A binder for this site on a Synechococcus peptide deformylase has to satisfy several kinds of chemistry at once. Aromatic rings and prolines offer greasy surfaces to cover, charged side chains lie right beside them, and glycine-rich loops expose backbone groups that need hydrogen-bond partners if they are shut away from water.

The target sequence is: MSIRSVLRIGHPSLRGRSTEIPDDWFGSQRLQTLIDDLFDTKSACSGAGIAAPQIGEPWRVFVLGMKHNPRYPEAPPLPERVVINPVFKAIGEESTTFWEGCLSVPGLRGEVKRSKYIHLQYQDQDGASHQEELEGFHARAIQHEVDHLDGVFFTDRLTRTVAFGFIDELQAHGLIP

The starting design, a helical minibinder of 66 residues, is: QSSEELLEEKFNKSYDLIYEISGGNENTLKYFEQIYEEIKKEKDPEKALKELKDAAEEFIYSLLYY

Backbone model:
Amino acid sequence: MSIRSVLRIGHPSLRGRSTEIPDDWFGSQRLQTLIDDLFDTKSACSGAGIAAPQIGEPWRVFVLGMKHNPRYPEAPPLPERVVINPVFKAIGEESTTFWEGCLSVPGLRGEVKRSKYIHLQYQDQDGASHQEELEGFHARAIQHEVDHLDGVFFTDRLTRTVAFGFIDELQAHGLIP
Amino acid sequence: QSSEELLEEKFNKSYDLIYEISGGNENTLKYFEQIYEEIKKEKDPEKALKELKDAAEEFIYSLLYY
Repeated sequence: MSIRSVLRIGHPSLRGRSTEIPDDWFGSQRLQTLIDDLFDTKSACSGAGIAAPQIGEPWRVFVLGMKHNPRYPEAPPLPERVVINPVFKAIGEESTTFWEGCLSVPGLRGEVKRSKYIHLQYQDQDGASHQEELEGFHARAIQHEVDHLDGVFFTDRLTRTVAFGFIDELQAHGLIP
Repeated sequence: QSSEELLEEKFNKSYDLIYEISGGNENTLKYFEQIYEEIKKEKDPEKALKELKDAAEEFIYSLLYY
């Protein structure tokens, strides 16, 4: 278990497509160490999610969740989730537009349009298959993390070229929460 | 407690949290209030509560990295 260095946008390995976890990895120490490192790195950075390529591991794995937020202690917890080999589809045409940020683009936010409802297929850390319908922030976060597995960043999906800036400037001018 | 009173109670709790997170930002609070006015038009009380929860979560978590 270790806190890993987070690769930042401009690092060429972030733009590759990550590889699916093979079936014979489930139950292995190698896969468990990767998952543990993802959670440890995410927690050390006070993040709600991180994808394996962001720590230099080009595998189709990401984790979400935040049991405890020391900056916003009254915020409800975000349930922890391990997502391996995900595939999603939009449900309907409805979308939401909100500001996103990621650990690979530190201090910056961009406004992104995402599908409001998705159907997600994935495997958990034991290799069991799951299907879920997700909406709102959870759907947004999943779409954001799957993009990382495809070498795509929220900065590639801005609603407008100018809808991008430093979090402190955006907050000071009432452009984000 | 009526369904309308429950919805308003949940709105007020979410509003207070968004106030703390946003530092009392007037534009953020006004935008959340506008969303709430649209949610109040929903006739199904369970759907209205779900929509309010979803909207509040997007405001609360929008500052996180993911």

Every structure and outcome described here comes from computer modelling, and none has been tested in the laboratory.

At the start, the binder's third helix runs past target residues F98, F137 and P76, and its tail, Y65 and Y66, reaches the loops around target A48 and G101. The first two helices add contacts near target Y72, A75 and P177. Each mutant changes one binder residue in the best design so far and is compared with that design.

The first mutant, E58->P, ranks lower. In the third helix, binder E58 lies against target F98, hydrogen-bonds to the backbone of F137 and forms a salt bridge with R140. With proline, the model cannot place the binder reliably. Proline has no charge to offer the arginine and no backbone NH to continue the helix, so either lost contacts or a distorted helix could be responsible.

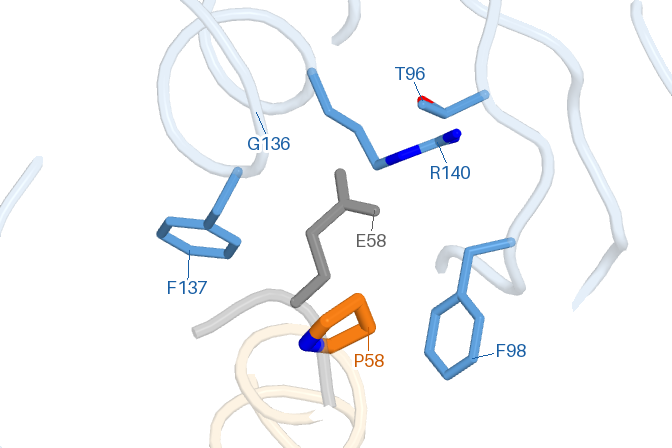
E58->P near target F98, F137 and R140, with the old side chain in gray, the new one in orange and target residues in blue. The close-ups each come from a single predicted structure, whose polar contacts are dashed; only those that persist from model to model count as bonds in the text.

Y31->S leaves computed binding about the same. Neither side chain at this second-helix position keeps a steady hold on the target, so in this design the ring has little interface to lose. Elsewhere, binder I60 meets target P76, and binder E57 gives up its hydrogen bond to target H138.

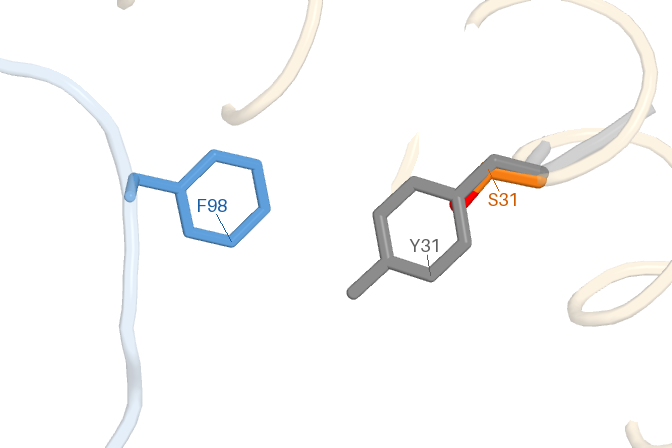
Y31->S, shown with target F98.

With F59->I, the ranking is essentially unchanged. Binder F59, in the third helix, touches target F98 and P177, whereas isoleucine reaches only P177. Contacts also shift around the first two helices, including a new salt bridge from binder K10 to target E74. A smaller hydrophobic side chain seems adequate, though those shifts may offset some loss.

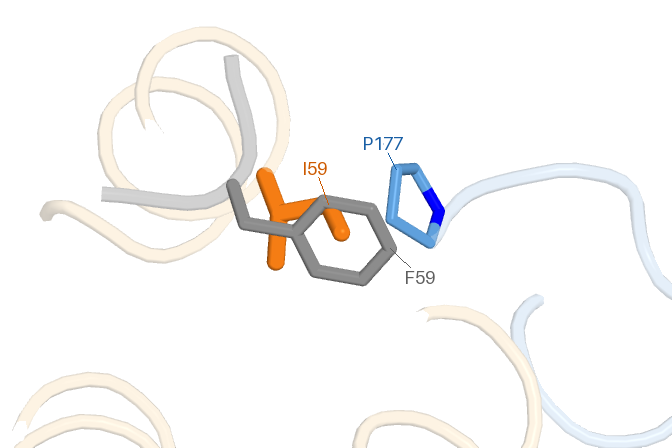
F59->I beside target P177, with the old binder laid onto the new pose.

T28->A makes no real difference to predicted binding. Threonine and alanine both rest on target P177 from the second helix, which suggests that a methyl group is enough for this contact.

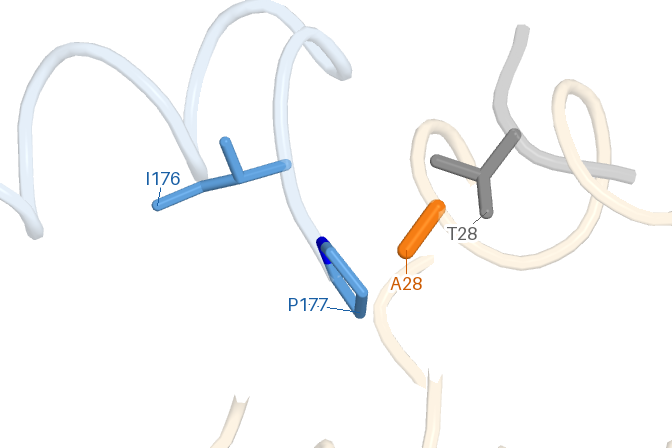
T28->A next to target I176 and P177.

The mutant E57->D ranks level with the starting design. Glutamate at this third-helix position hydrogen-bonds to target H138, while aspartate, one carbon shorter, finds no steady partner. That hydrogen bond appears to be dispensable.

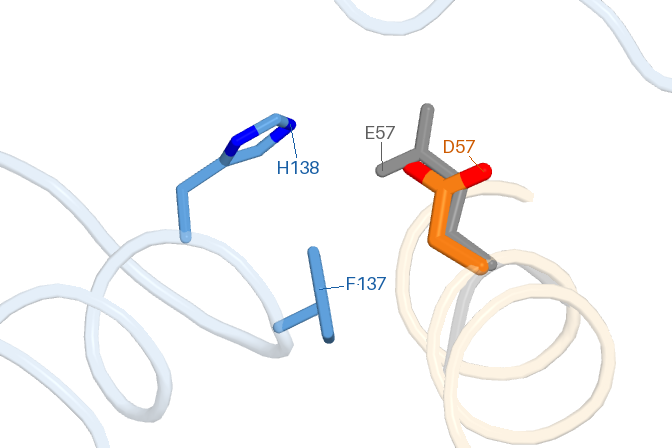
E57->D with target F137 and H138.

For E20->D, computed binding holds steady. Binder E20, in the first helix, has no lasting target contact, and aspartate sits close to the likewise negative target E74. Such a pairing should be repulsive, but water may screen it at this edge of the interface.

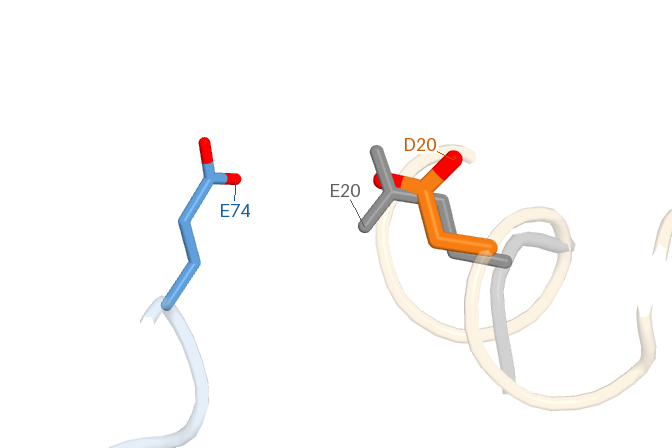
E20->D near target E74.

E57->Q gives a poorer predicted binder. In place of the glutamate's hydrogen bond to target H138, there is now no dependable pose for the complex at all. Losing that bond is an unlikely explanation, since aspartate loses it harmlessly. The two acids share a negative charge that glutamine lacks, so charge may be what matters, although the contacts do not show why.

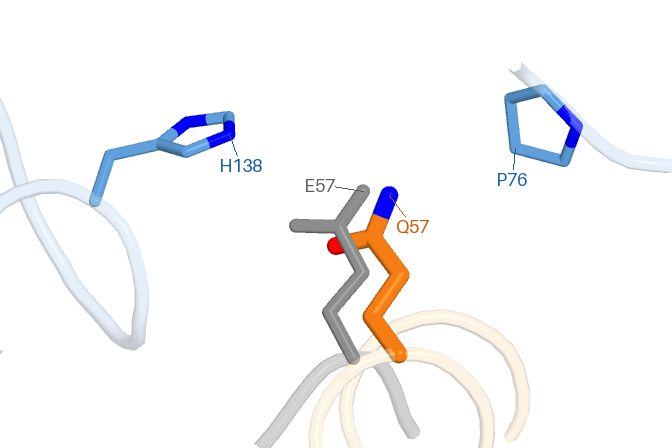
E57->Q with target P76 and H138.

When the mutation is S62->D, computed binding goes down. Binder S62, late in the third helix, only grazes target W99, R109 and P177, and the aspartate mutant has no well-defined placement. An arginine neighbor might seem to invite an acid, but a carboxylate wedged beside tryptophan and proline would probably lose water without adequate compensation.

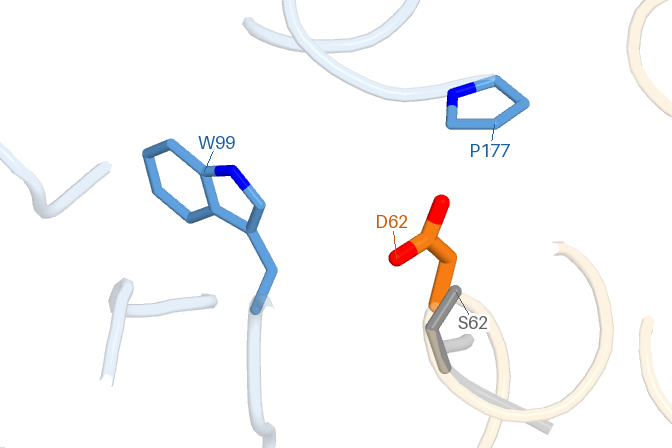
S62->D beside target W99 and P177.

I35->E ranks about the same. The change from hydrophobic to charged is drastic, but neither residue at this second-helix position engages the target consistently. The small contact shifts elsewhere have no evident net effect. None of these mutations has been kept, so the starting design is still the best design so far.

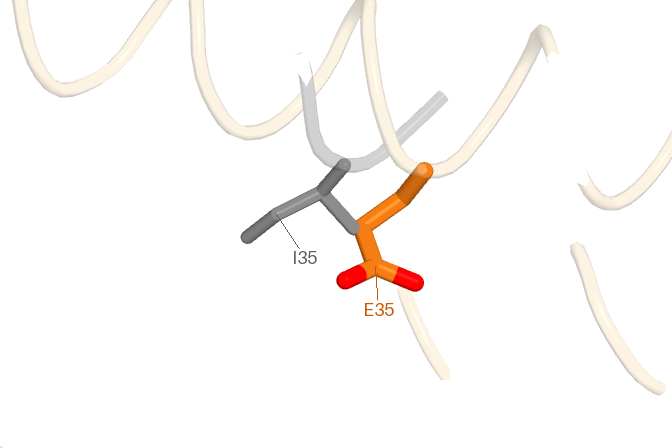
I35->E, with no target residue close enough to be drawn.

Y61->F is a better predicted binder. In the third helix, tyrosine packs against target L78 and F137 and hydrogen-bonds to the backbone of P76. Phenylalanine gives up that bond and packs against all of P76, L78 and F137. Binder E57 and I60 also settle onto P76, and the backbone of binder S62 hydrogen-bonds to target R109. The likely lesson is that this hydrophobic patch suits a plain ring, and that removing the hydroxyl lets the helix seat more closely. This mutant becomes the best design so far, and F61 is carried forward.

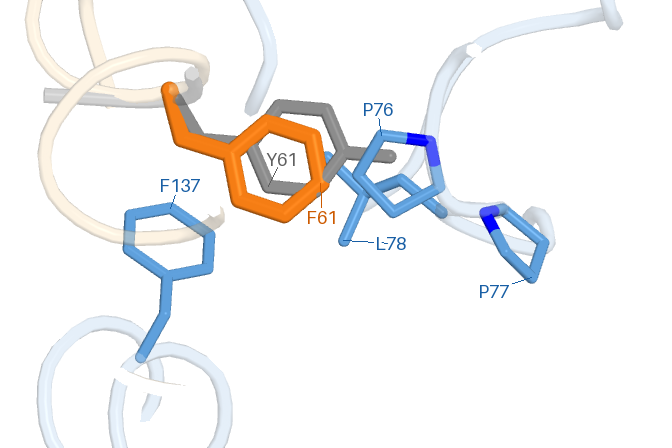
Y61->F among target P76, P77, L78 and F137.

F61->W ranks lower than the phenylalanine design. Tryptophan still touches target L78 and F137 but no longer packs on P76. Both tyrosine and tryptophan are larger than phenylalanine and carry a polar group, so the patch seems to prefer a compact, wholly nonpolar ring. F61 stays.

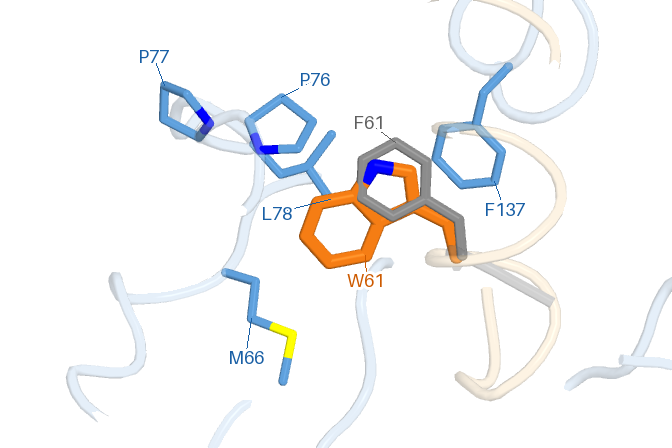
F61->W among target M66, P76, P77, L78 and F137.

After L64->M, computed binding is much as before. At the end of the third helix, both side chains lie against target A48 and M66, as might be expected for hydrophobic residues of similar size. The methionine's backbone adds a hydrogen bond to target R109 without a clear benefit, and leucine is retained.

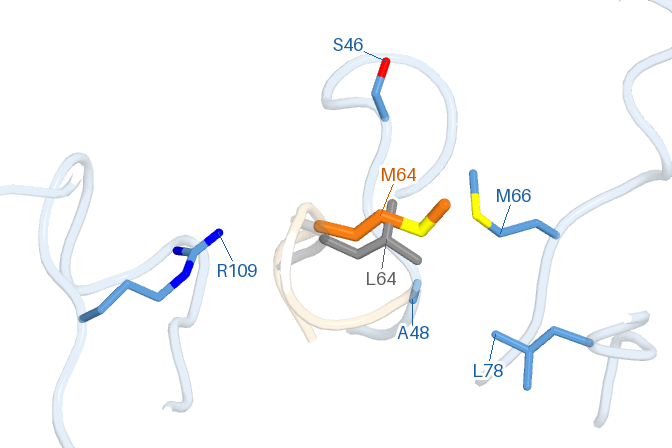
L64->M with target A48, M66, L78 and R109.

L17->E lowers computed binding. In the best design so far, binder L17 reaches from the first helix to target Y72 and A75, while glutamate holds on to neither. Binder E20 also ends up near the negative target E74, and binder E57 comes off P76. The mutation probably costs a useful hydrophobic contact while adding charge beside an already acidic loop. Leucine remains here too.

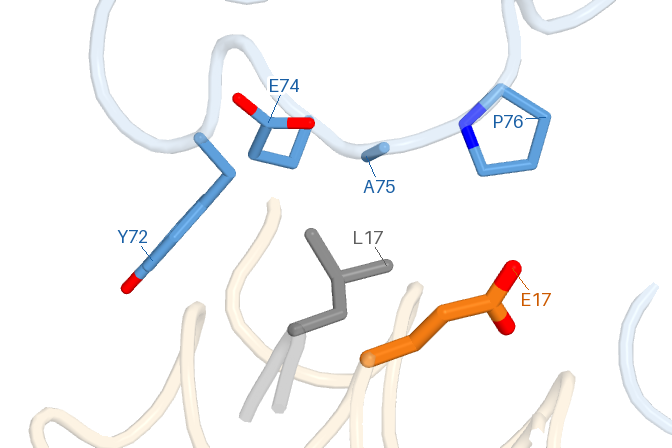
L17->E facing target Y72, E74, A75 and P76.

The tail mutant Y65->S ranks on a par with the best design so far. Tyrosine packs along target G101, C102, L103 and P106, with hydrogen bonds to the backbone of A48, G49 and G107. Serine keeps only the packing on C102 and L103 and the backbone-to-backbone bond with A48. The contacts do not explain why so much can go at no apparent cost, a reminder that touching many residues need not make a side chain important. The mutation is not adopted.

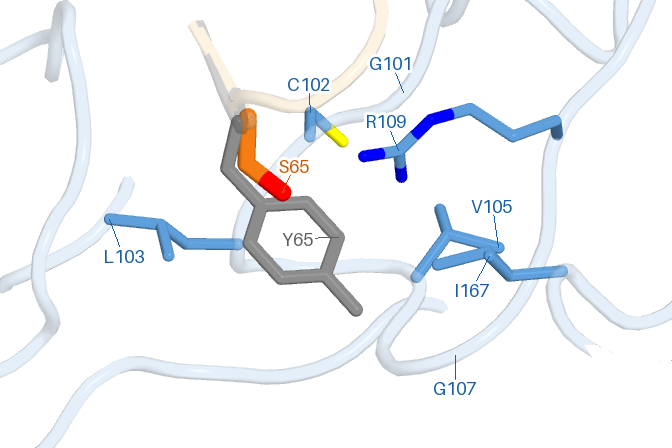
Y65->S with target G101, C102, L103, G107 and R109.

With S62->Y, computed binding goes up sharply. In the F61 design, serine touches target F98 and uses its backbone to hydrogen-bond to R109. Tyrosine packs against F98, W99, R109 and P177 together. A broad ring can cover aromatic and proline surfaces and lie along an arginine, which neither serine nor aspartate can do, and this plausibly accounts for the gain.

The surroundings adjust as well. Binder Y31, idle earlier, now hydrogen-bonds to target W99, and binder F61 reaches target P77. Binder L64 moves from target A48 and M66 to Y72, and binder Y65 loses its backbone bond with target A48. Y62 joins F61 in the best design so far.

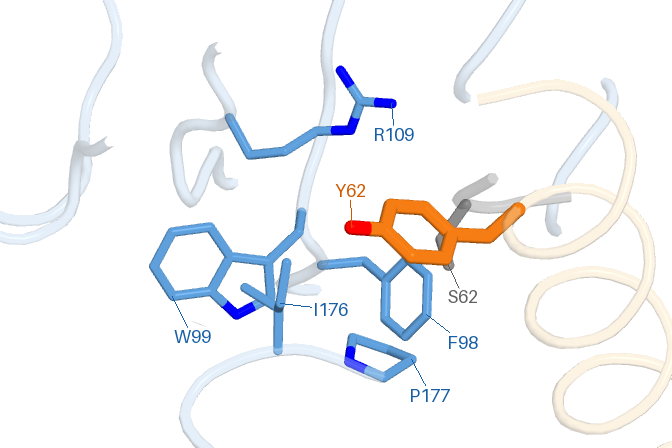
S62->Y among target F98, W99, R109, I176 and P177.

Y66->N ranks far higher than that double mutant. Tyrosine at the binder's C-terminus packs on target E100, G101 and F137, with a backbone hydrogen bond to R109. Asparagine takes up a different position, hydrogen-bonding to the backbone of target C45 while its own backbone pairs with those of S46 and A48. Farther away, binder E51 gains a salt bridge with target K116, and binder D54 meets target G136. A small polar residue probably lets the tail fit against exposed backbone groups that the bulky ring leaves unpaired. N66 is kept.

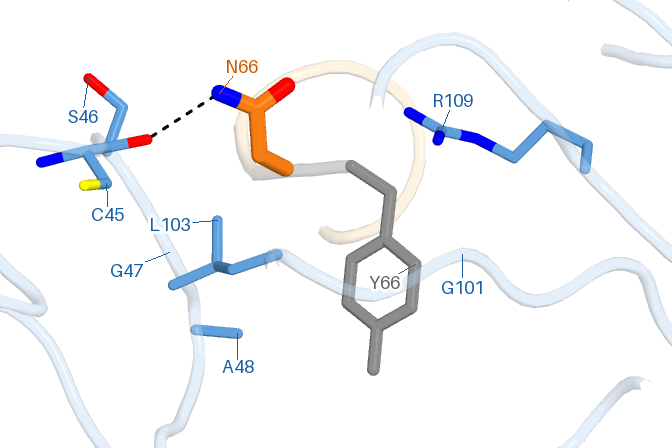
Y66->N with target C45, S46, G47, A48, G101 and R109.

The best design overall combines Y61->F, S62->Y and Y66->N. It is a far better predicted binder than the starting design, and its interface is modelled with confidence.

Its sequence is: QSSEELLEEKFNKSYDLIYEISGGNENTLKYFEQIYEEIKKEKDPEKALKELKDAAEEFIFYLLYN

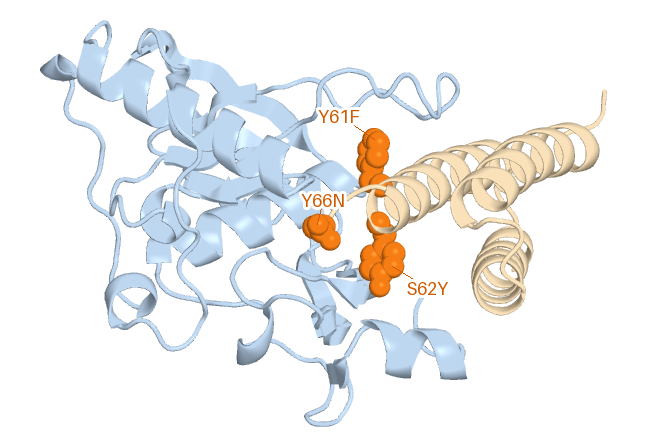
The whole final complex, with the target in pale blue, the binder in pale orange and the side chains that differ from the start as orange spheres.

For this target, the predictions favor an interface carried by the binder's third helix and tail. They favor a compact nonpolar ring at position 61 against target P76, P77, L78 and F137, and a large aromatic side chain at 62 against target F98, W99, R109 and P177. At 66 they favor asparagine, small and polar, paired with the backbone of the target's C45 to A48 loop. In support, they favor leucine at 17 by target A75, an acid at 57, and glutamate at 58, where it can reach target R140.

Binder positions 20, 28, 31, 35, 59, 64 and 65 each tolerate the substitution tried, but only in earlier designs. That freedom may not carry over, especially for Y31 and Y65, which have new partners in the final complex. The changes the predictions disfavor are proline at 58, glutamine at 57, tryptophan at 61, and a negative charge on the largely hydrophobic surfaces facing positions 17 and 62.